# Fitting a minibinder to a SpoIIAA-like protein

The surface this minibinder covers has a greasy centre, where an isoleucine, a phenylalanine and a leucine project from a helix. Nearby loops add a proline, another phenylalanine and several polar side chains. It belongs to a SpoIIAA-like protein from Cytophagales.

Target sequence: MKKEFKRPNGKEIYVTITFEKANDLVYVDWNGFLTVDQVKAGSEELLKIIKEVKCNKVLVDNRKVSGPWQAANEWYQTDWNPRAAKEGLSDMAVIMSDNIFTQLSLQGFTKATKGAYTVAIFNSEPDARKWLKEQVAVAK

Starting binder, 88 residues: MIVRKFSSFRALKESIEEDLRKVRTLEELAEVREQIFLEARQFFDEYSEDSPNSIFAYSEEEQERGYNLLNRLFKRARRELLRRLGAQ

A model of the two together, with the target as the first chain:
């Protein structure tokens, strides 16, 4: 299953979400300069897919993201993260951007997510995938 | 850390360029990184279409270009610092 979500202009994809059944993970590929509304909308679609496919592992790719999105972190902490944990999300690996604004937003996200589910940050896709493979699923 | 205010993107950019020229250590680079983040965010928030100063607002595309330029300035400065430190 692969779903693409477009910006309001109808032309540009800001996030692609893929269930990798063989790897038992949901891959999230964010693209470009993201608004807070796009971050929220894409995260809601991610949660729908997590619930549908009943997957506890997410791989987030930030390598193509630019600019800041830290304004979404309070929403993640108070709204999305509790709901995602309730649906069974246990482990999220993030492939970091080399963009300083995105890096600092991610740093805030990690702090805001502490205690909800496990988040680990990586400089490379192979390392992120290896880490996810090694995580033991939590029954509840 | 003092978060300064700027009346134009050019003033913001020139101030950041000056800060980056003075960096001599990785610790100083990290401090300037955080300052760039806070000052750019304050600047674009103040000149957003939803702010009281909306007459001079920057569009999302203009903000993207501004953030991308500042990111490139930082990455260039980091690359130059690492080269200099590796040559010690």
């Amino acid at each position: 299953m692969k779903k693409e979500f477009k910006r309001p202009n109808g032309k540009e994809i800001y996030v692609t979400i893929t269930f990798e059944k063989a790897n038992d993970l949901v891959y999230v590929d964010w693209n470009g300069f993201l608004t807070v509304d796009q971050v929220k909308a894409g995260s809601e679609e991610l949660l729908k897919i997590i619930k549908e496919v009943k997957c506890n592992k997410v791989l987030v790719d930030n390598r193509k993201v630019s600019g800041p999105w830290q304004a979404a972190n309070e929403w993640y902490q108070t709204d999305w993260n509790p709901r995602a944990a309730k649906e069974g999300l246990s482990d999220m690996a993030v492939i970091m951007s080399d963009n300083i604004f995105t890096q600092l937003s991610l740093q805030g996200f990690t702090k805001a997510t502490k205690g909800a589910y496990t988040v680990a940050i990586f400089n490379s896709e192979p390392d992120a995938r290896k880490w996810l493979k090694e995580q033991v699923a939590v029954a509840k | 850390m003092i978060v300064r205010k700027f009346s134009s993107f050019r003033a913001l950019k020139e101030s950041i360029e000056e800060d980056l020229r003075k960096v001599r250590t990785l610790e100083e680079l990290a401090e300037v990184r955080e300052q760039i983040f806070l000052e750019a965010r304050q600047f674009f928030d103040e000149y957003s279409e939803d702010s009281p100063n909306s007459i001079f607002a920057y569009s999302e595309e203009e903000q993207e270009r501004g953030y991308n330029l500042l990111n490139r300035l930082f990455k260039r400065a980091r690359r130059e610092l690492l080269r200099r430190l590796g040559a010690q």

The binder meets the target with its second and third helices. All structures and binding effects here are inferred by computation, not measured. Each mutant is made from the parent sequence, meaning the best design so far, and its swaps are carried forward only if it improves on that parent. Swaps always name binder residues.

## Asn68Phe and Phe74Ile

Is binding impaired by Asn68Phe with Phe74Ile?

Prediction: Yes, severely. On helix 3, Asn68 only grazes target Ser66 and Asn99, and Phe68 finds no lasting partner. Ile74 keeps the contact with target Ile100 and adds Phe101, while binder Ala40 loses touch with that ring. These modest shifts do not explain so large a drop.

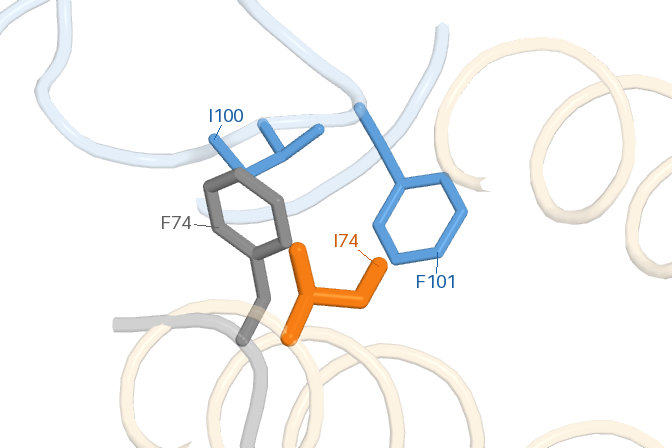
Phe74Ile beside target Ile100 and Phe101, with the old side chain gray, the new one orange and target residues blue. Throughout, dashed lines are the polar contacts of just the one model drawn; only those that persist from model to model count as bonds in the text.

## Glu64Met and Tyr67Met

Is the Glu64Met, Tyr67Met mutant a stronger binder than the parent sequence?

Prediction: No, far weaker. In the parent, both helix 3 residues rest against target Phe33, and Tyr67 also reaches target Pro68 and Phe101. The mutant cannot be placed reliably on the target. A flexible methionine may be a poor substitute for a broad ring, though either swap could be responsible.

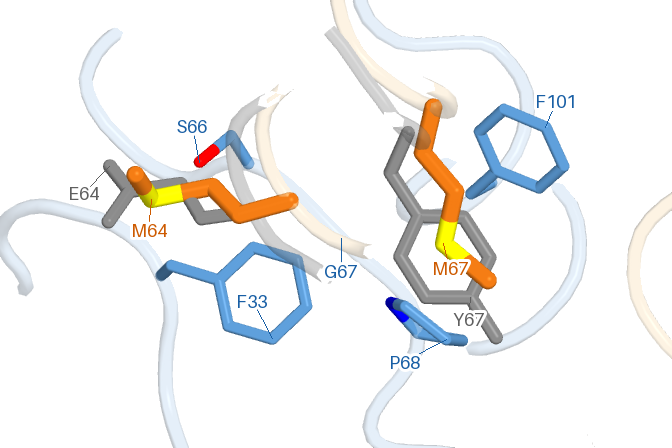
Tyr67Met and Glu64Met near target Phe33, Pro68 and Phe101.

## Tyr67Ile and Asn71Tyr

Does pairing Tyr67Ile with Asn71Tyr do anything to binding at all?

Prediction: Yes, it weakens it greatly. No trustworthy bound arrangement emerges. Besides the ring at 67, the binder gives up Asn71, which touches target Asn99 and Phe101 and hydrogen-bonds to the backbone of Ile100. Tyrosine may be too long to take over that role.

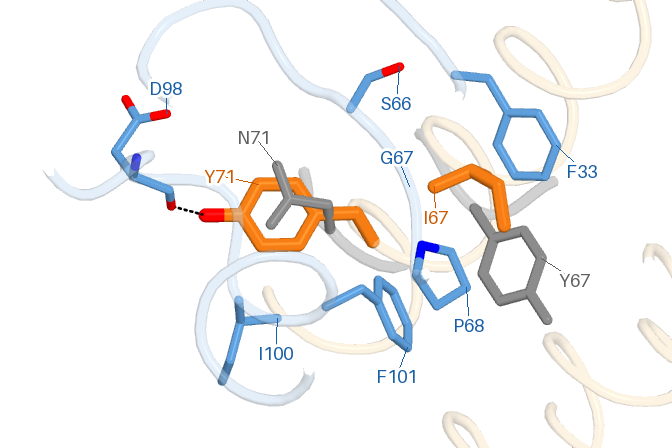
Asn71Tyr and Tyr67Ile with target Phe33, Pro68, Asp98, Ile100 and Phe101.

## Ser59Thr and Asn71Asp

In deciding what to keep, should we expect the Ser59Thr, Asn71Asp mutant to bind worse than the parent sequence?

Prediction: No, it should bind better, and it becomes the parent sequence. Loop position 59 has no stable contact before or after. Asp71 lets go of target Phe101 but keeps the Asn99 contact and the hydrogen bond to the Ile100 backbone. Binder Lys75 now also nestles against its salt-bridge partner, target Asp98.

Target Ile100 lies at the start of a helix, where exposed backbone NH groups generally welcome a negative charge. That plausibly favors aspartate, although the two swaps are not tested separately.

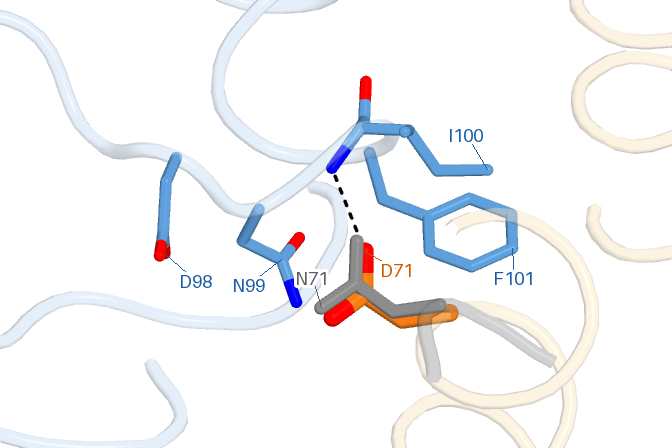
Asn71Asp beside target Asp98, Asn99, Ile100 and Phe101.

## Glu64Arg and Tyr67Val

Weaker or stronger: the binder with Glu64Arg and Tyr67Val?

Prediction: Much weaker. The modelled complex is too uncertain to show new contacts. Valine is probably too short to span target Phe33, Pro68 and Phe101 as tyrosine does, and the charge reversal at binder position 64 may add to the cost.

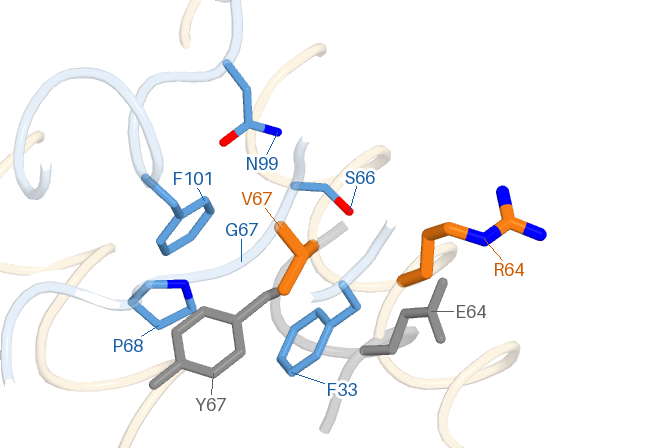
Tyr67Val and Glu64Arg near target Phe33, Pro68 and Phe101.

## Glu64His and Asp71Ala

Does binding suffer with Glu64His and Asp71Ala?

Prediction: Yes, badly. The binder has no dependable placement, even with its Tyr67 intact. Alanine cannot accept the hydrogen bond that Asp71 receives from the target's Ile100 backbone. That is a likely cost, but it cannot be separated from the change at 64, beside target Phe33.

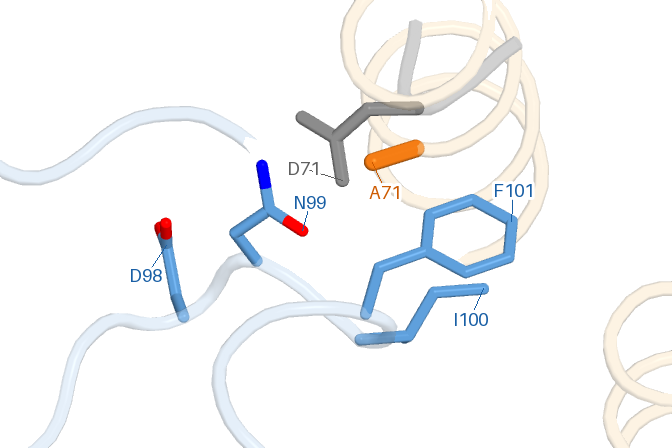
Asp71Ala with target residues Asp98 through Phe101.

## Ala40Leu and Gln63Asn

Does the Ala40Leu, Gln63Asn mutant bind more strongly than the parent sequence?

Prediction: No, much more weakly. On helix 2, leucine touches target Phe101 just as alanine does. On helix 3, shortening Gln63 removes only a glancing contact with target Phe33. The contacts offer no clear cause, though leucine may crowd a space suited to a methyl group.

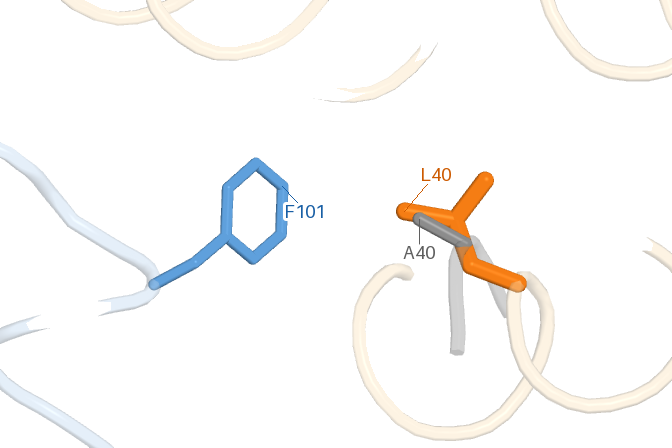
Ala40Leu next to target Phe101.

## Arg41Ile and Ser51Gly

Do Arg41Ile and Ser51Gly make any difference to binding?

Prediction: Yes, they strengthen it, and both join the parent sequence. In the outgoing parent, Arg41 on helix 2 leans on target Gln70; isoleucine touches both Gln70 and Pro68. A compact hydrophobic side chain plausibly suits the proline ring better than a long, charged one. Loop position 51 stays clear of the target either way, but glycine could help indirectly by easing the loop's shape.

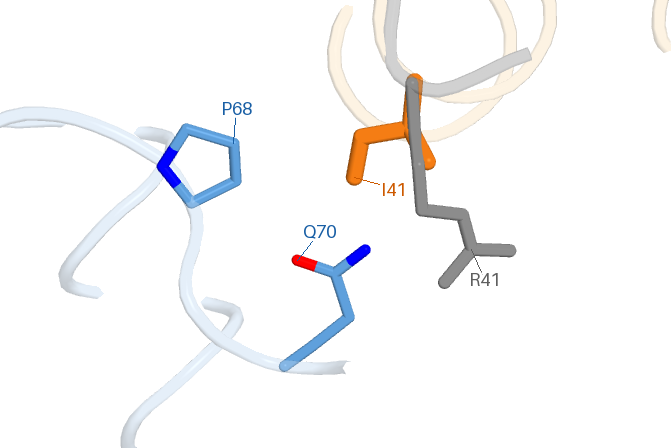
Arg41Ile beside target Pro68 and Gln70.

## Ala11Glu and Phe74Tyr

As we sort the designs, should the Ala11Glu, Phe74Tyr mutant bind worse than the parent sequence?

Prediction: No, about the same, so the parent stays. Position 11 on helix 1 makes no lasting contact in either form. Tyr74 lies against target Ile100 as phenylalanine does, although binder Arg33 loses its own contact there. The added hydroxyl appears to be tolerated.

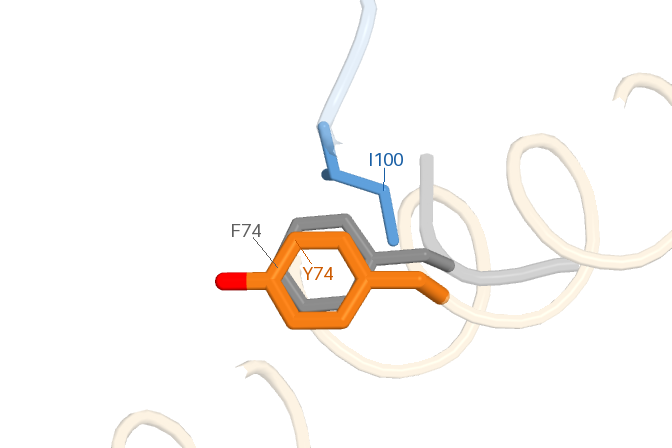
Phe74Tyr next to target Ile100.

## Tyr67Glu and Leu70Phe

Weaker or stronger: the mutant carrying Tyr67Glu and Leu70Phe?

Prediction: Far weaker. Glu67 still reaches target Pro68 and Phe101 but loses Phe33. Binder Phe70 keeps leucine's contact with target Phe101, while binder Ile36 loses touch with it. Burying a charge among nonpolar rings is probably costly, and the added bulk at 70 may disturb its neighbours.

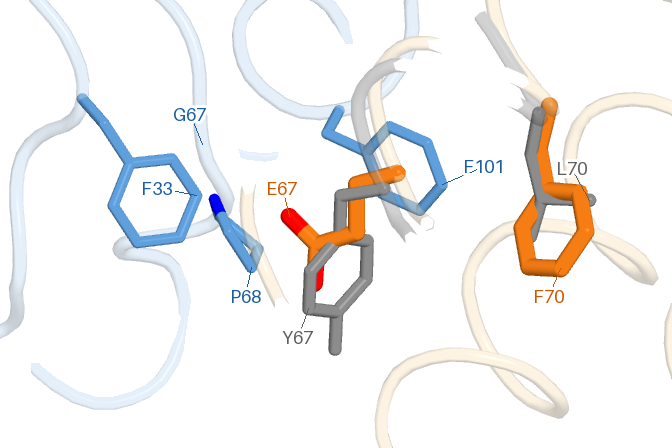
Tyr67Glu and Leu70Phe with target Phe33, Pro68 and Phe101.

## Ile41Val and Asp71Ser

Is binding impaired by Ile41Val with Asp71Ser?

Prediction: Yes, impaired. The shorter Val41 holds target Pro68 but misses Gln70, and binder Arg33 slips off target Ile100. Ser71 retains the backbone hydrogen bond and adds target Phe101, while binder Asn68 gains a hydrogen bond to target Asn99 in place of Asp71's. These gains apparently do not make up for the lost reach and charge.

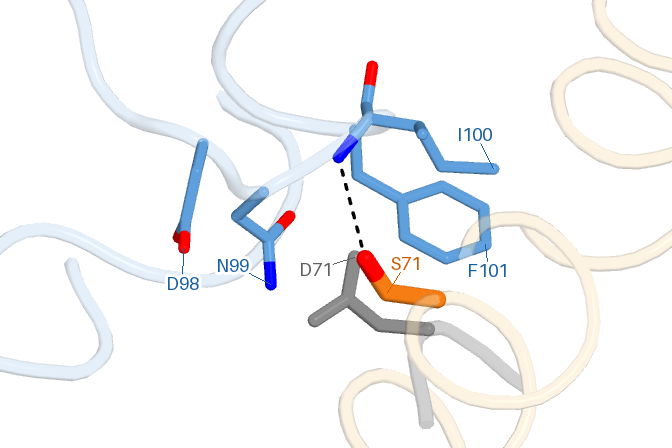
Asp71Ser beside target Asp98, Asn99, Ile100 and Phe101.

## Phe37His and Tyr67Glu

Is the Phe37His, Tyr67Glu mutant a tighter binder than the parent sequence?

Prediction: No, far weaker. In the parent, Phe37 on helix 2 sits against target Gln70, Phe101 and Leu104; the mutant yields no credible complex. Making both aromatic positions more polar likely spoils the hydrophobic cover around target Phe101, though histidine's share is unknown.

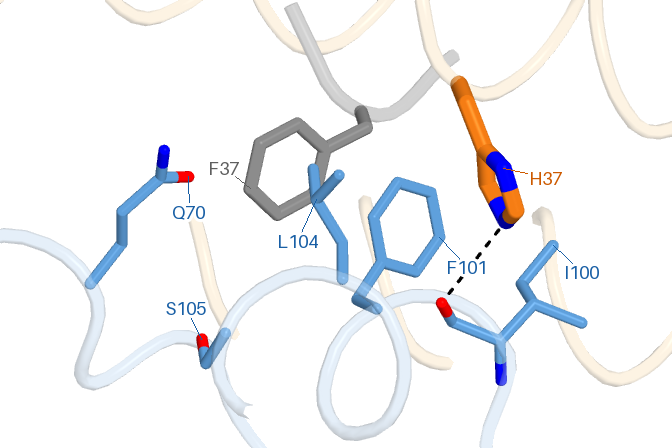
Phe37His near target Gln70, Phe101 and Leu104.

## Glu34Trp and Asp71Arg

Do Glu34Trp and Asp71Arg affect binding at all?

Prediction: Yes, they weaken it sharply. Glu34 on helix 2 only brushes target Leu104, whereas tryptophan settles against Leu104 and Gln107. Arg71 forms a salt bridge with target Asp98, and binder Gln63 and Glu64 gain contacts too. However, the hydrogen bonds from position 71 to target Asn99 and the Ile100 backbone vanish, and they may matter more than everything gained.

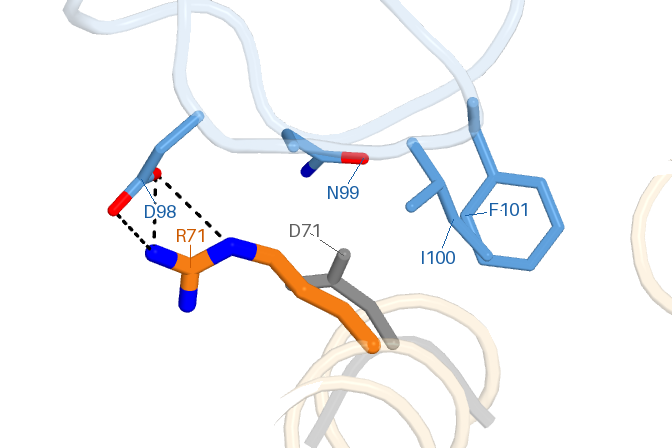
Asp71Arg with target residues Asp98 through Phe101.

## Ile41His and Asp71Thr

Before we keep or discard it, should the Ile41His, Asp71Thr mutant bind worse than the parent sequence?

Prediction: Yes, far worse. His41 touches target Pro68 but not Gln70. Thr71 preserves the hydrogen bond to the target backbone, yet lacks aspartate's charge and its bond to target Asn99. New helix 3 contacts with target Phe33 and Ser66 do not appear to compensate.

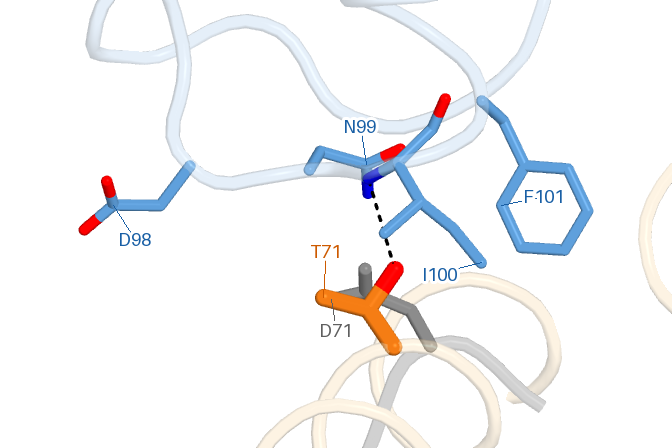
Asp71Thr beside target Asp98, Asn99, Ile100 and Phe101.

## Arg33Asp and Glu64Trp

Weaker or stronger: the binder with Arg33Asp and Glu64Trp?

Prediction: Weaker by a wide margin. Arg33 on helix 2 stretches over target Ile100 and Leu104 and hydrogen-bonds to Gln103. The short aspartate merely skims the hydrophobic pair and loses that bond. Trp64 keeps the contact with target Phe33, and binder Lys75 gains a hydrogen bond to the target's Asp98 backbone. Lost reach at binder position 33 is a plausible cause, though tryptophan may contribute.

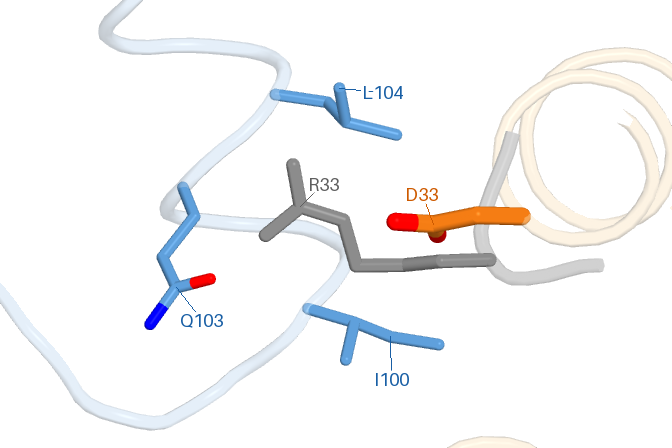
Arg33Asp near target Ile100, Gln103 and Leu104.

## Phe37Trp and Asp71His

Is binding harmed by Phe37Trp with Asp71His?

Prediction: Yes, it is weakened. Trp37 keeps target Phe101 and Leu104 but loses Gln70. His71 touches target Asn99, Ile100 and Phe101 and retains the backbone hydrogen bond, but not the one to Asn99. Binder Arg33 also loses its bond to target Gln103, and binder Lys75 sits less snugly on target Asp98. The larger rings may nudge the interface out of alignment.

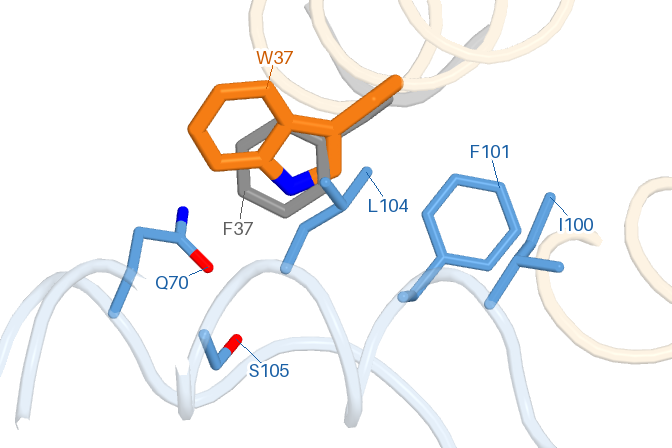
Phe37Trp with target Gln70, Phe101 and Leu104.

## Ile36Leu and Ala40Leu

Is the Ile36Leu, Ala40Leu mutant a stronger binder than the parent sequence?

Prediction: No, much weaker. Both leucines touch target Phe101, but position 36 loses target Ile100. Elsewhere on helix 2, Arg33 loses its bond to target Gln103 and Ile41 leaves target Pro68, while binder Asp71 and Lys75 gain contacts. Both mutants containing Ala40Leu fare poorly, suggesting that bulk here disturbs the fit.

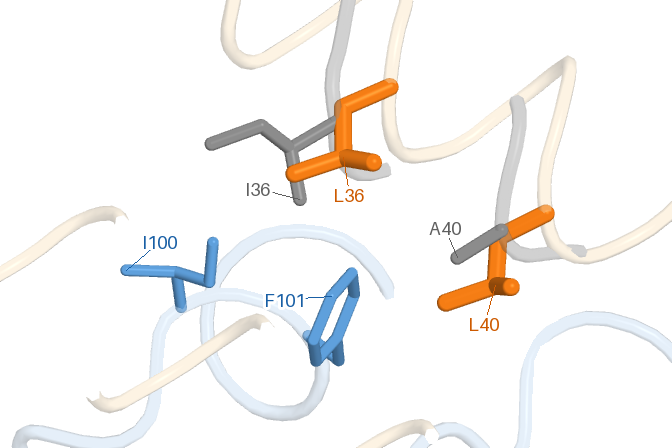
Ile36Leu and Ala40Leu beside target Ile100 and Phe101.

## What this target wants

The best design carries Arg41Ile, Ser51Gly, Ser59Thr and Asn71Asp. It is predicted to bind far better than the start, and its interface is modelled with confidence.

Final binder: MIVRKFSSFRALKESIEEDLRKVRTLEELAEVREQIFLEAIQFFDEYSEDGPNSIFAYTEEEQERGYNLLDRLFKRARRELLRRLGAQ

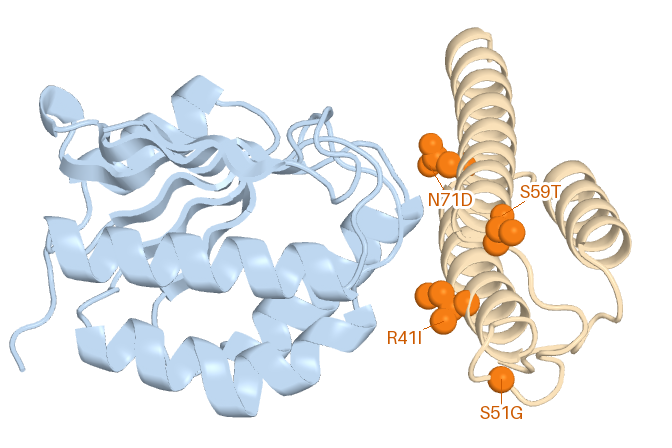
The final complex, with the target pale blue, the binder pale orange and side chains that differ from the start as orange spheres.

The predictions favor a close hydrophobic fit around target Ile100, Phe101 and Leu104, supplied by binder Ile36, Phe37, a small Ala40, Leu70 and either phenylalanine or tyrosine at 74. They favor tyrosine at 67 to span target Phe33, Pro68 and Phe101, and isoleucine at 41 to cover target Pro68 and Gln70.

Among the polar positions, they favor aspartate at 71, hydrogen-bonded to target Asn99 and the Ile100 backbone. Binder Arg33 reaches target Gln103, binder Lys75 pairs with target Asp98, and binder Glu64 rests on target Phe33.

Because the swaps come in pairs, single-position lessons remain inferences. With that caution, the predictions argue against removing the ring at binder position 67, enlarging 40, shortening 33, replacing Phe37 or Glu64, or trading the hydrogen bonds of Asp71 for extra contacts elsewhere.